A proline in a surface loop, flanked by leucine and isoleucine, marks the site studied here. It belongs to the target, an ATP-dependent protease La (LON) domain protein from Shewanella, and the binder is a 66-residue miniprotein. Nothing here is measured: structures and binding outcomes alike are computational predictions.

Target sequence: MQLALFPLPICLLPGGFTKLRIFEPRYKRLVSESLSSGMGFGLCMLGENNEPMPVATRVEIIDFEALDDGLLGISIAGIERIEILSWHSESDGLKRGEARILSPWEPSKVNKDHLLLSQRLEEVMHAFPQQQNLNQTADFNDLTWVCQRWLELLPIALVHKQQCYRQDSPDMALALLEQIIEKE

Starting binder: MDEEIREFLFRYRNSLRIIVFDPNDPDFEEDLRRFIRVRRRLIRLVERYYGPDDVDENSFKYVYIR

Co-folded model of the target and the binder:
Amino acid sequence: MQLALFPLPICLLPGGFTKLRIFEPRYKRLVSESLSSGMGFGLCMLGENNEPMPVATRVEIIDFEALDDGLLGISIAGIERIEILSWHSESDGLKRGEARILSPWEPSKVNKDHLLLSQRLEEVMHAFPQQQNLNQTADFNDLTWVCQRWLELLPIALVHKQQCYRQDSPDMALALLEQIIEKE
Amino acid sequence: MDEEIREFLFRYRNSLRIIVFDPNDPDFEEDLRRFIRVRRRLIRLVERYYGPDDVDENSFKYVYIR
């Protein structure tokens, strides 16, 4: 499928939510096209030279607001894991790419071996500003959901987040989280 | 307003991606202080495991203010 691409220095995974400030004309065009097509856009982690990393998230726009500074605010939801097969820049600098849908990470139950990972996530998320959609859809008993939220939160280089996200399962993310979070 | 909050707000004064905190909220300073403390804790955990070169303070989806 063809998608407009928005490279950003953030990680947003399926089931995640965030708000973006839209001020550049090319990204106002991205917003307009995303709504018209009904397909959303590809939110990509930034690689070297500010290029999109190969595994990204197709996101959908779920709300709009006019911000205090007159900029457009959008609320977005992470929908599905995608691979960017190729991309090019259009005349205004908007990137567009050929994407394919990748296998979703399957839900799994948090068992006794990973209770600490789930409990610490809940504590950390309490310290962060509440997002209504995230709070309403939270599943601290789903180990996949827990791993995805931790990957979004951790202040690690995007190359490590990409390495986890390009796997067909959360196993690499889980192994990393066990070392960083559970050994505390 | 304490020094830690003033320094954080100055450092991130130009973040334009995510609106995280409302200065008009009566709990604004308490919430921001708690966020800064938790964020520093996560940074120390990552630095311990990967070393300082792989800490990316900008990969927080909740770091951007305004």

Each variant is built on the running best and compared with it. Residues belong to the binder unless labelled as the target's.

## Variant 1: three charges

Arg39 has no steady partner, while Asp56 and Lys61 hydrogen-bond to the backbone of target Pro155 and Phe17, respectively. What follows from p.Arg39His + p.Asp56Asn + p.Lys61Phe?

Result: The variant is superior by the score and becomes the running best. Asn56 keeps its backbone bond and adds a hydrogen bond to target Pro9, Phe61 takes over from Phe60 against target Phe128, and His39 stays free. Either new contact may help, but no replacement is isolated.

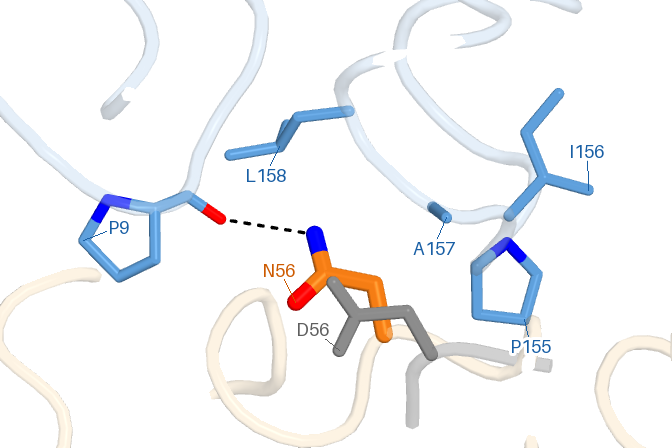
Close-up of p.Asp56Asn, old side chain gray and new orange, with target Pro9 and Pro155 to Leu158 in blue. Each close-up shows one of several predicted models, with close polar atoms joined by dashes; the text counts only contacts that most of the models share.

## Variant 2: entering the first strand

Leu16 lies against target Phe6, Leu8 and Phe23, and Ile18 against target Lys19 and Arg21. Both also form backbone hydrogen bonds. How does p.Leu16Pro + p.Ile18Leu fare?

Result: It is about level by the score and is not kept. Both backbone bonds survive, with Pro16 meeting target Leu8 and Pro9, and Leu18 target Lys19, Leu20 and Leu67. One set of nonpolar contacts seems to substitute for another.

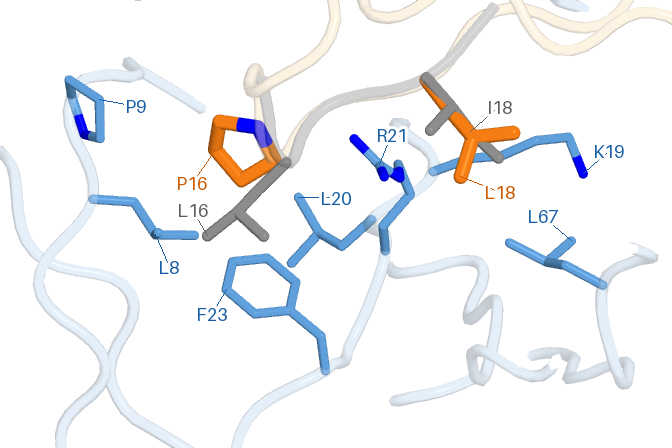
The replacements p.Leu16Pro + p.Ile18Leu beside target Leu8, Pro9, Lys19 and Arg21.

## Variant 3: two lysines

Arg17, in a loop, touches target Ile10 and Thr18. Leu42, on the second helix, rests against target Pro155. What does p.Arg17Lys + p.Leu42Lys do?

Result: Far inferior by the score, this binder cannot be placed reliably. A charge facing the nonpolar proline is a plausible cause, though Lys17 may contribute.

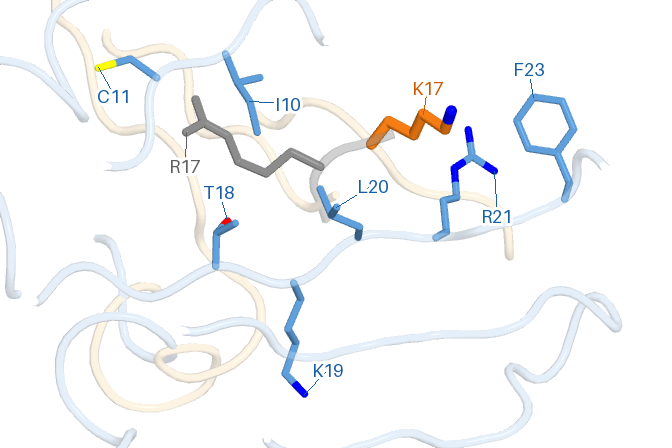
Overlay of p.Arg17Lys on the earlier pose, near target Ile10 and Thr18.

## Variant 4: along the second helix

Arg13 bonds through its backbone to target Arg21, Ile43 grazes target Pro155, and Tyr50 sits among target Ile156, His160, Leu176 and Ile180. Where does p.Arg13Lys + p.Ile43Arg + p.Tyr50Phe lead?

Result: The design is inferior by the score. All three positions keep their partners, so their contacts do not explain the decline. Elsewhere, Val20 loses a backbone hydrogen bond to target Gln130.

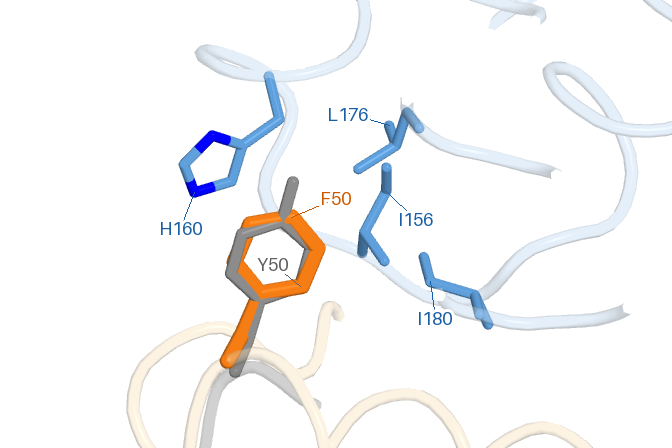
The replacement p.Tyr50Phe among target Ile156, His160, Leu176 and Ile180.

## Variant 5: moving an arginine

Arg41 makes no lasting contact. Tyr64, on the second strand, lies against target Leu67 and Asp68 and hydrogen-bonds to the latter. What about p.Arg41Ile + p.Tyr64Arg?

Result: By the score, little changes, and the running best stays. Arg64 forms salt bridges with target Glu65 and Asp68 but approaches the positive target Lys19. Repulsion and the missing ring may offset the new attraction.

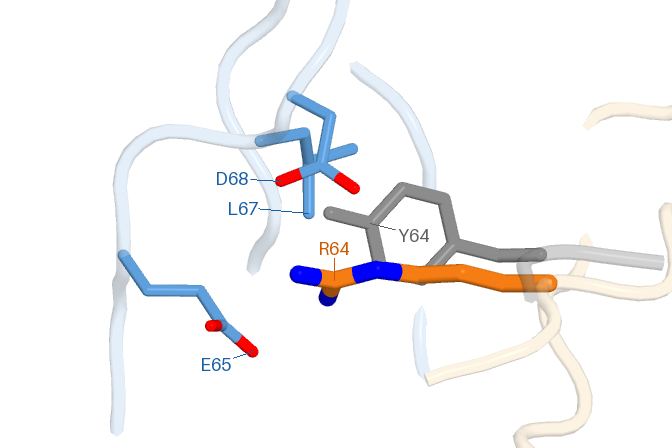
The replacement p.Tyr64Arg beside target Glu65, Leu67 and Asp68.

## Variant 6: a ring and an amide

Ile18 pairs its backbone with target Lys19 and touches target Arg21, while Leu42 meets target Pro155. How does the site respond to p.Ile18Phe + p.Leu42Gln?

Result: The variant is far inferior by the score, with no trustworthy binding arrangement. The ring may crowd the paired strands, or glutamine may be too polar beside the proline.

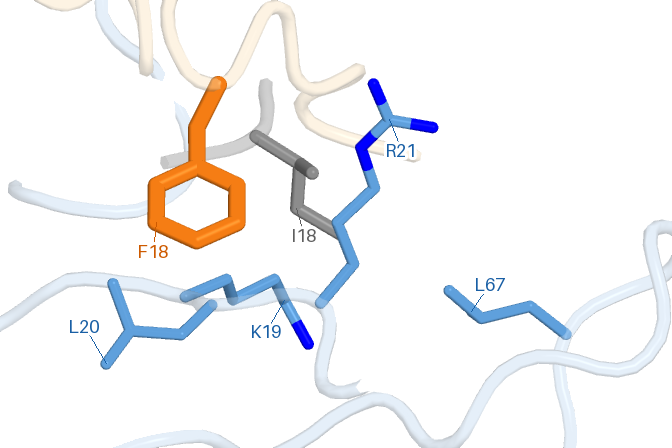
Overlay of p.Ile18Phe on the earlier pose, with target Lys19, Leu20, Arg21 and Leu67.

## Variant 7: two loops and a strand

Leu16 covers target Phe6, Leu8 and Phe23, Asn56 bonds to target Pro9 and Pro155, and Tyr64 engages target Leu67 and Asp68. What comes of p.Leu16Pro + p.Asn56Asp + p.Tyr64Val?

Result: By the score it is far inferior, and its placement is uncertain. Since Pro16 is tolerated in variant 2, suspicion falls on the restored charge at 56, the short valine at 64, or the combination.

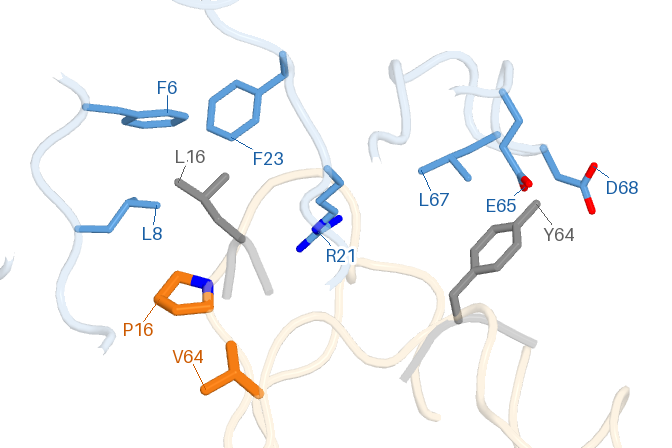
Overlay of p.Leu16Pro + p.Tyr64Val on the earlier pose, near target Leu8, Phe23, Leu67 and Asp68.

## Variant 8: an acid and an indole

Val20 touches target Lys19 and bonds through its backbone to target Gln130. Leu42 contacts target Pro155. What would you expect from p.Val20Asp + p.Leu42Trp?

Result: This pair is far inferior by the score. Yet Trp42 reaches target Val124, Trp150, Leu154, Pro155 and Ile181, and Asp20 forms a salt bridge with target Lys19. Repulsion between Asp20 and nearby target Glu65, or the bulk of tryptophan, may outweigh those gains.

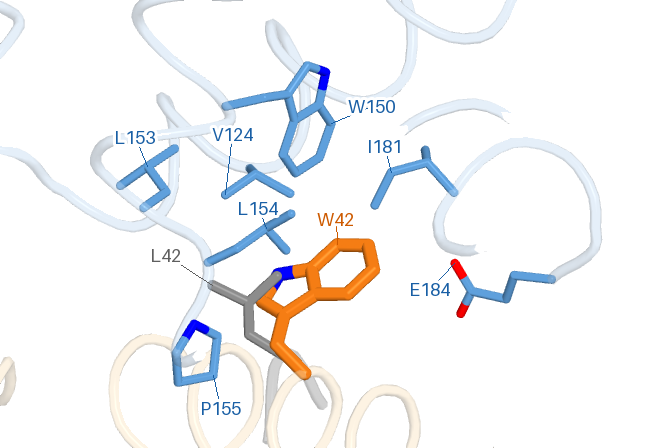
The replacement p.Leu42Trp among target Val124, Trp150, Pro155 and Ile181.

## Variant 9: three separate patches

Val20 meets target Lys19 and Gln130, and Tyr64 target Leu67 and Asp68. Asp54, in a loop, hydrogen-bonds to target Ala157 and His160. How does p.Val20Ile + p.Asp54Met + p.Tyr64Arg compare?

Result: It proves far inferior by the score. Ile20 leans on target Gln130, and Arg64 pairs with target Asp68. Met54 loses the hydrogen bond to target His160, while Tyr50 leaves target Ile156 and His160. Arg64 is tolerated in variant 5, so disruption around the histidine is a reasonable suspect.

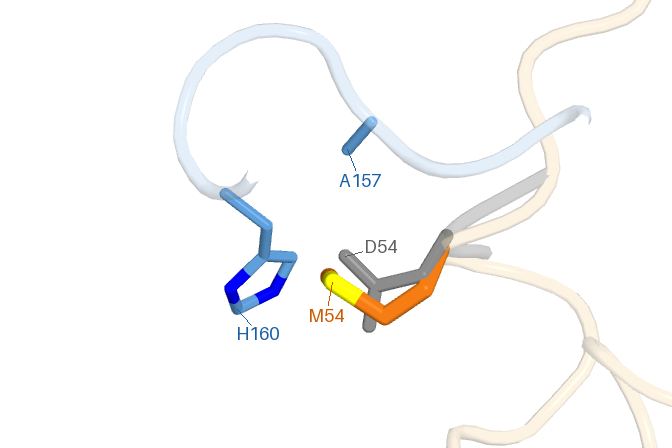
The replacement p.Asp54Met beside target Ala157 and His160.

## Variant 10: within chemical families

Arg17 contacts target Ile10 and Thr18, Phe60 target Pro155, and Tyr64 target Leu67 and Asp68. What happens with p.Arg17Lys + p.Phe60Leu + p.Tyr64Trp?

Result: The outcome is far inferior by the score. Lys17 keeps its partners, but Leu60 disengages, and Trp64 touches target Asp68 without hydrogen-bonding to it. Similar side chains apparently need not reproduce the same geometry.

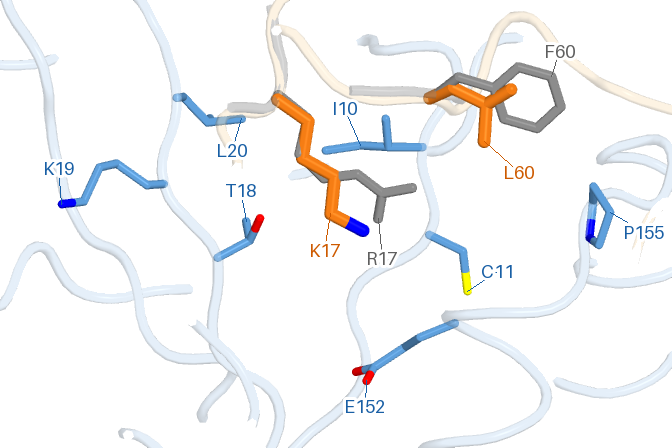
The replacements p.Arg17Lys + p.Phe60Leu with target Ile10, Thr18 and Pro155.

## Variant 11: smaller side chains

Leu16 nestles against target Phe6, Leu8 and Phe23, and Tyr62, on the second strand, lies along target Arg21. What is the effect of p.Leu16Ser + p.Tyr62Leu?

Result: By the score, the variant is inferior. Ser16 retains only its backbone bond to target Arg21, and Leu62 has no steady partner. Lost packing at either position could be responsible.

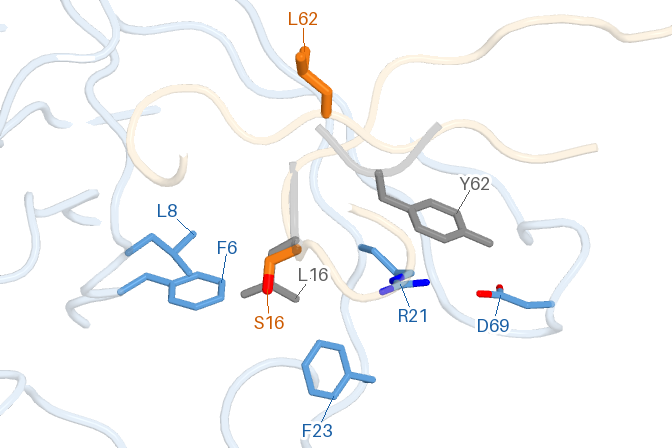
The replacements p.Leu16Ser + p.Tyr62Leu near target Phe6, Leu8, Arg21 and Phe23.

## Variant 12: across the interface

Leu16 occupies the patch around target Leu8, Tyr50 the patch around target Ile156, and Ile65 brushes target Asp68. Where does p.Leu16His + p.Tyr50Gln + p.Ile65Val leave the design?

Result: It ends up far inferior by the score. The binder shifts, and none of the new residues holds a steady contact. Making two hydrophobic anchors more polar at once probably unseats it.

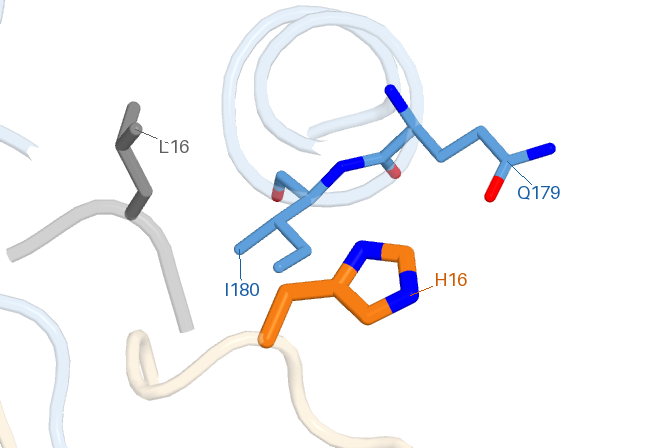
View of p.Leu16His, with the old binder laid onto the new pose and target Gln179 and Ile180 drawn.

## Variant 13: methionine and alanine

Leu16 touches target Phe6, Leu8 and Phe23, whereas Arg41 has no regular partner. How does p.Leu16Met + p.Arg41Ala turn out?

Result: Roughly equal by the score, it is not carried forward. Met16 preserves the leucine's contacts, suggesting that another flexible, nonpolar side chain can do the job.

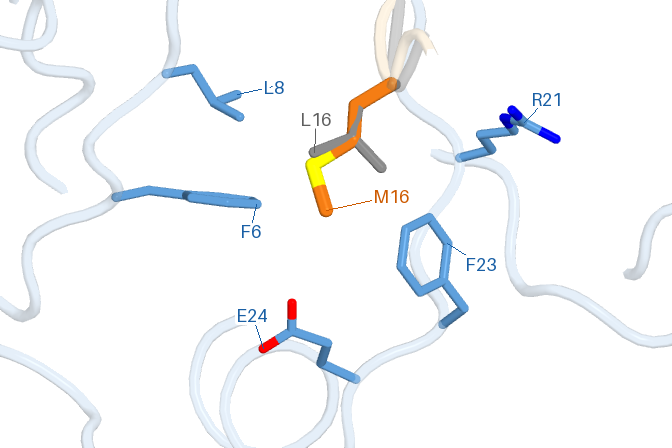
The replacement p.Leu16Met beside target Phe6, Leu8, Arg21 and Phe23.

## Variant 14: helix and strand

Leu45, in the second helix, skims target Ile180 and Ile181, and Tyr62 leans on target Arg21. What does p.Leu45Pro + p.Tyr62Ile bring?

Result: The design is far inferior by the score, and no dependable complex emerges. Proline lacks the backbone hydrogen that a helix uses and may distort this one, though losing the ring at 62 could also matter.

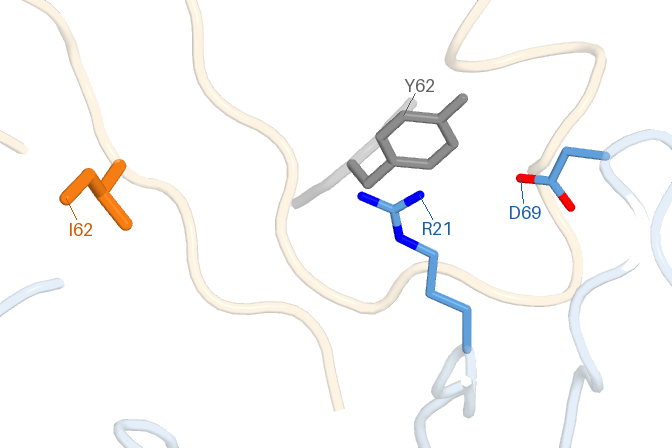
Overlay of p.Tyr62Ile on the earlier pose, near target Arg21 and Asp69.

## Variant 15: loop neighbors

Ser15 and Leu16 both bond through their backbones to target Arg21, and Leu16 also covers target Phe6, Leu8 and Phe23. What of p.Ser15Thr + p.Leu16Glu?

Result: By the score, this is far inferior. Both bonds persist, but Glu16 loses target Phe6, and Arg13 and Ile18 release target Arg21. Placing a carboxylate against nonpolar residues is the likelier cost, although Thr15 is not tested alone.

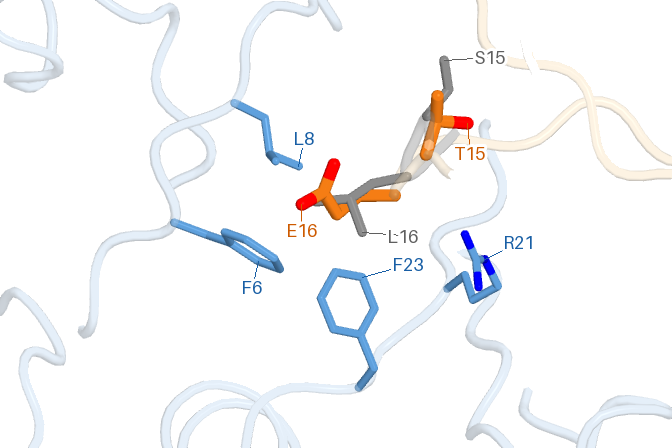
The replacements p.Ser15Thr + p.Leu16Glu with target Phe6, Leu8, Arg21 and Phe23.

## Variant 16: helix and loop

Phe35, on the second helix, meets target Phe128, and Ser59, in a loop, touches target Ile10. How does p.Phe35Leu + p.Ser59Gln fare?

Result: Superior by the score, it becomes the running best. Leu35 still meets target Phe128, while Gln59 now reaches target Leu158. Elsewhere, Arg17 gains target Leu20 and Tyr49 target Leu176, though Asn56 loses its bond to target Pro9. The overall fit may improve, but neither replacement can be credited alone.

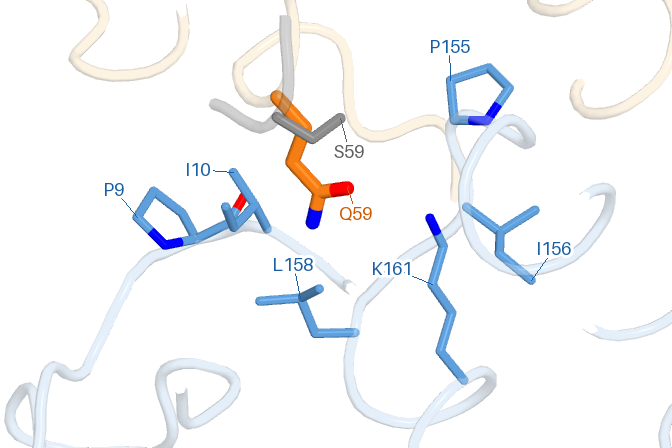
The replacement p.Ser59Gln near target Ile10, Pro155, Leu158 and Lys161.

## What does this target want?

The overall best is variant 16, carrying p.Phe35Leu + p.Arg39His + p.Asp56Asn + p.Ser59Gln + p.Lys61Phe. It is far superior to the start by the score, and its interface is predicted with confidence.

Final binder: MDEEIREFLFRYRNSLRIIVFDPNDPDFEEDLRRLIRVHRRLIRLVERYYGPDDVNENQFFYVYIR

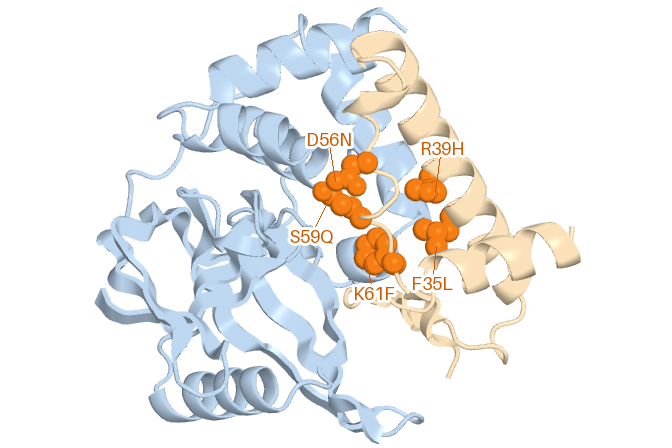
The final complex, target pale blue and binder pale orange, with side chains that differ from the start as orange spheres.

Every variant combines replacements, so preferences at single positions are inferences. The predictions favor a nonpolar residue at 16, such as leucine or methionine, over target Phe6, Leu8 and Phe23, and isoleucine or leucine at 18, its backbone paired with target Lys19. On the helix, they favor a medium-sized hydrophobe at 42 against target Pro155 and tyrosine at 50 beside target Ile156, with Leu35 joining Phe60 and Phe61 around target Phe128.

Around these anchors, the favored design has Asp54 hydrogen-bonded to target His160, neutral amides at 56 and 59, Arg17 against target Ile10 and Tyr62 along target Arg21. Position 64 appears to suit tyrosine or arginine, each a polar partner for target Asp68.

The predictions disfavor polar or charged residues at 16 and 42, proline within the second helix, and removal of the rings at 60 and 62. Extra bulk or a new salt bridge does not by itself improve predicted binding.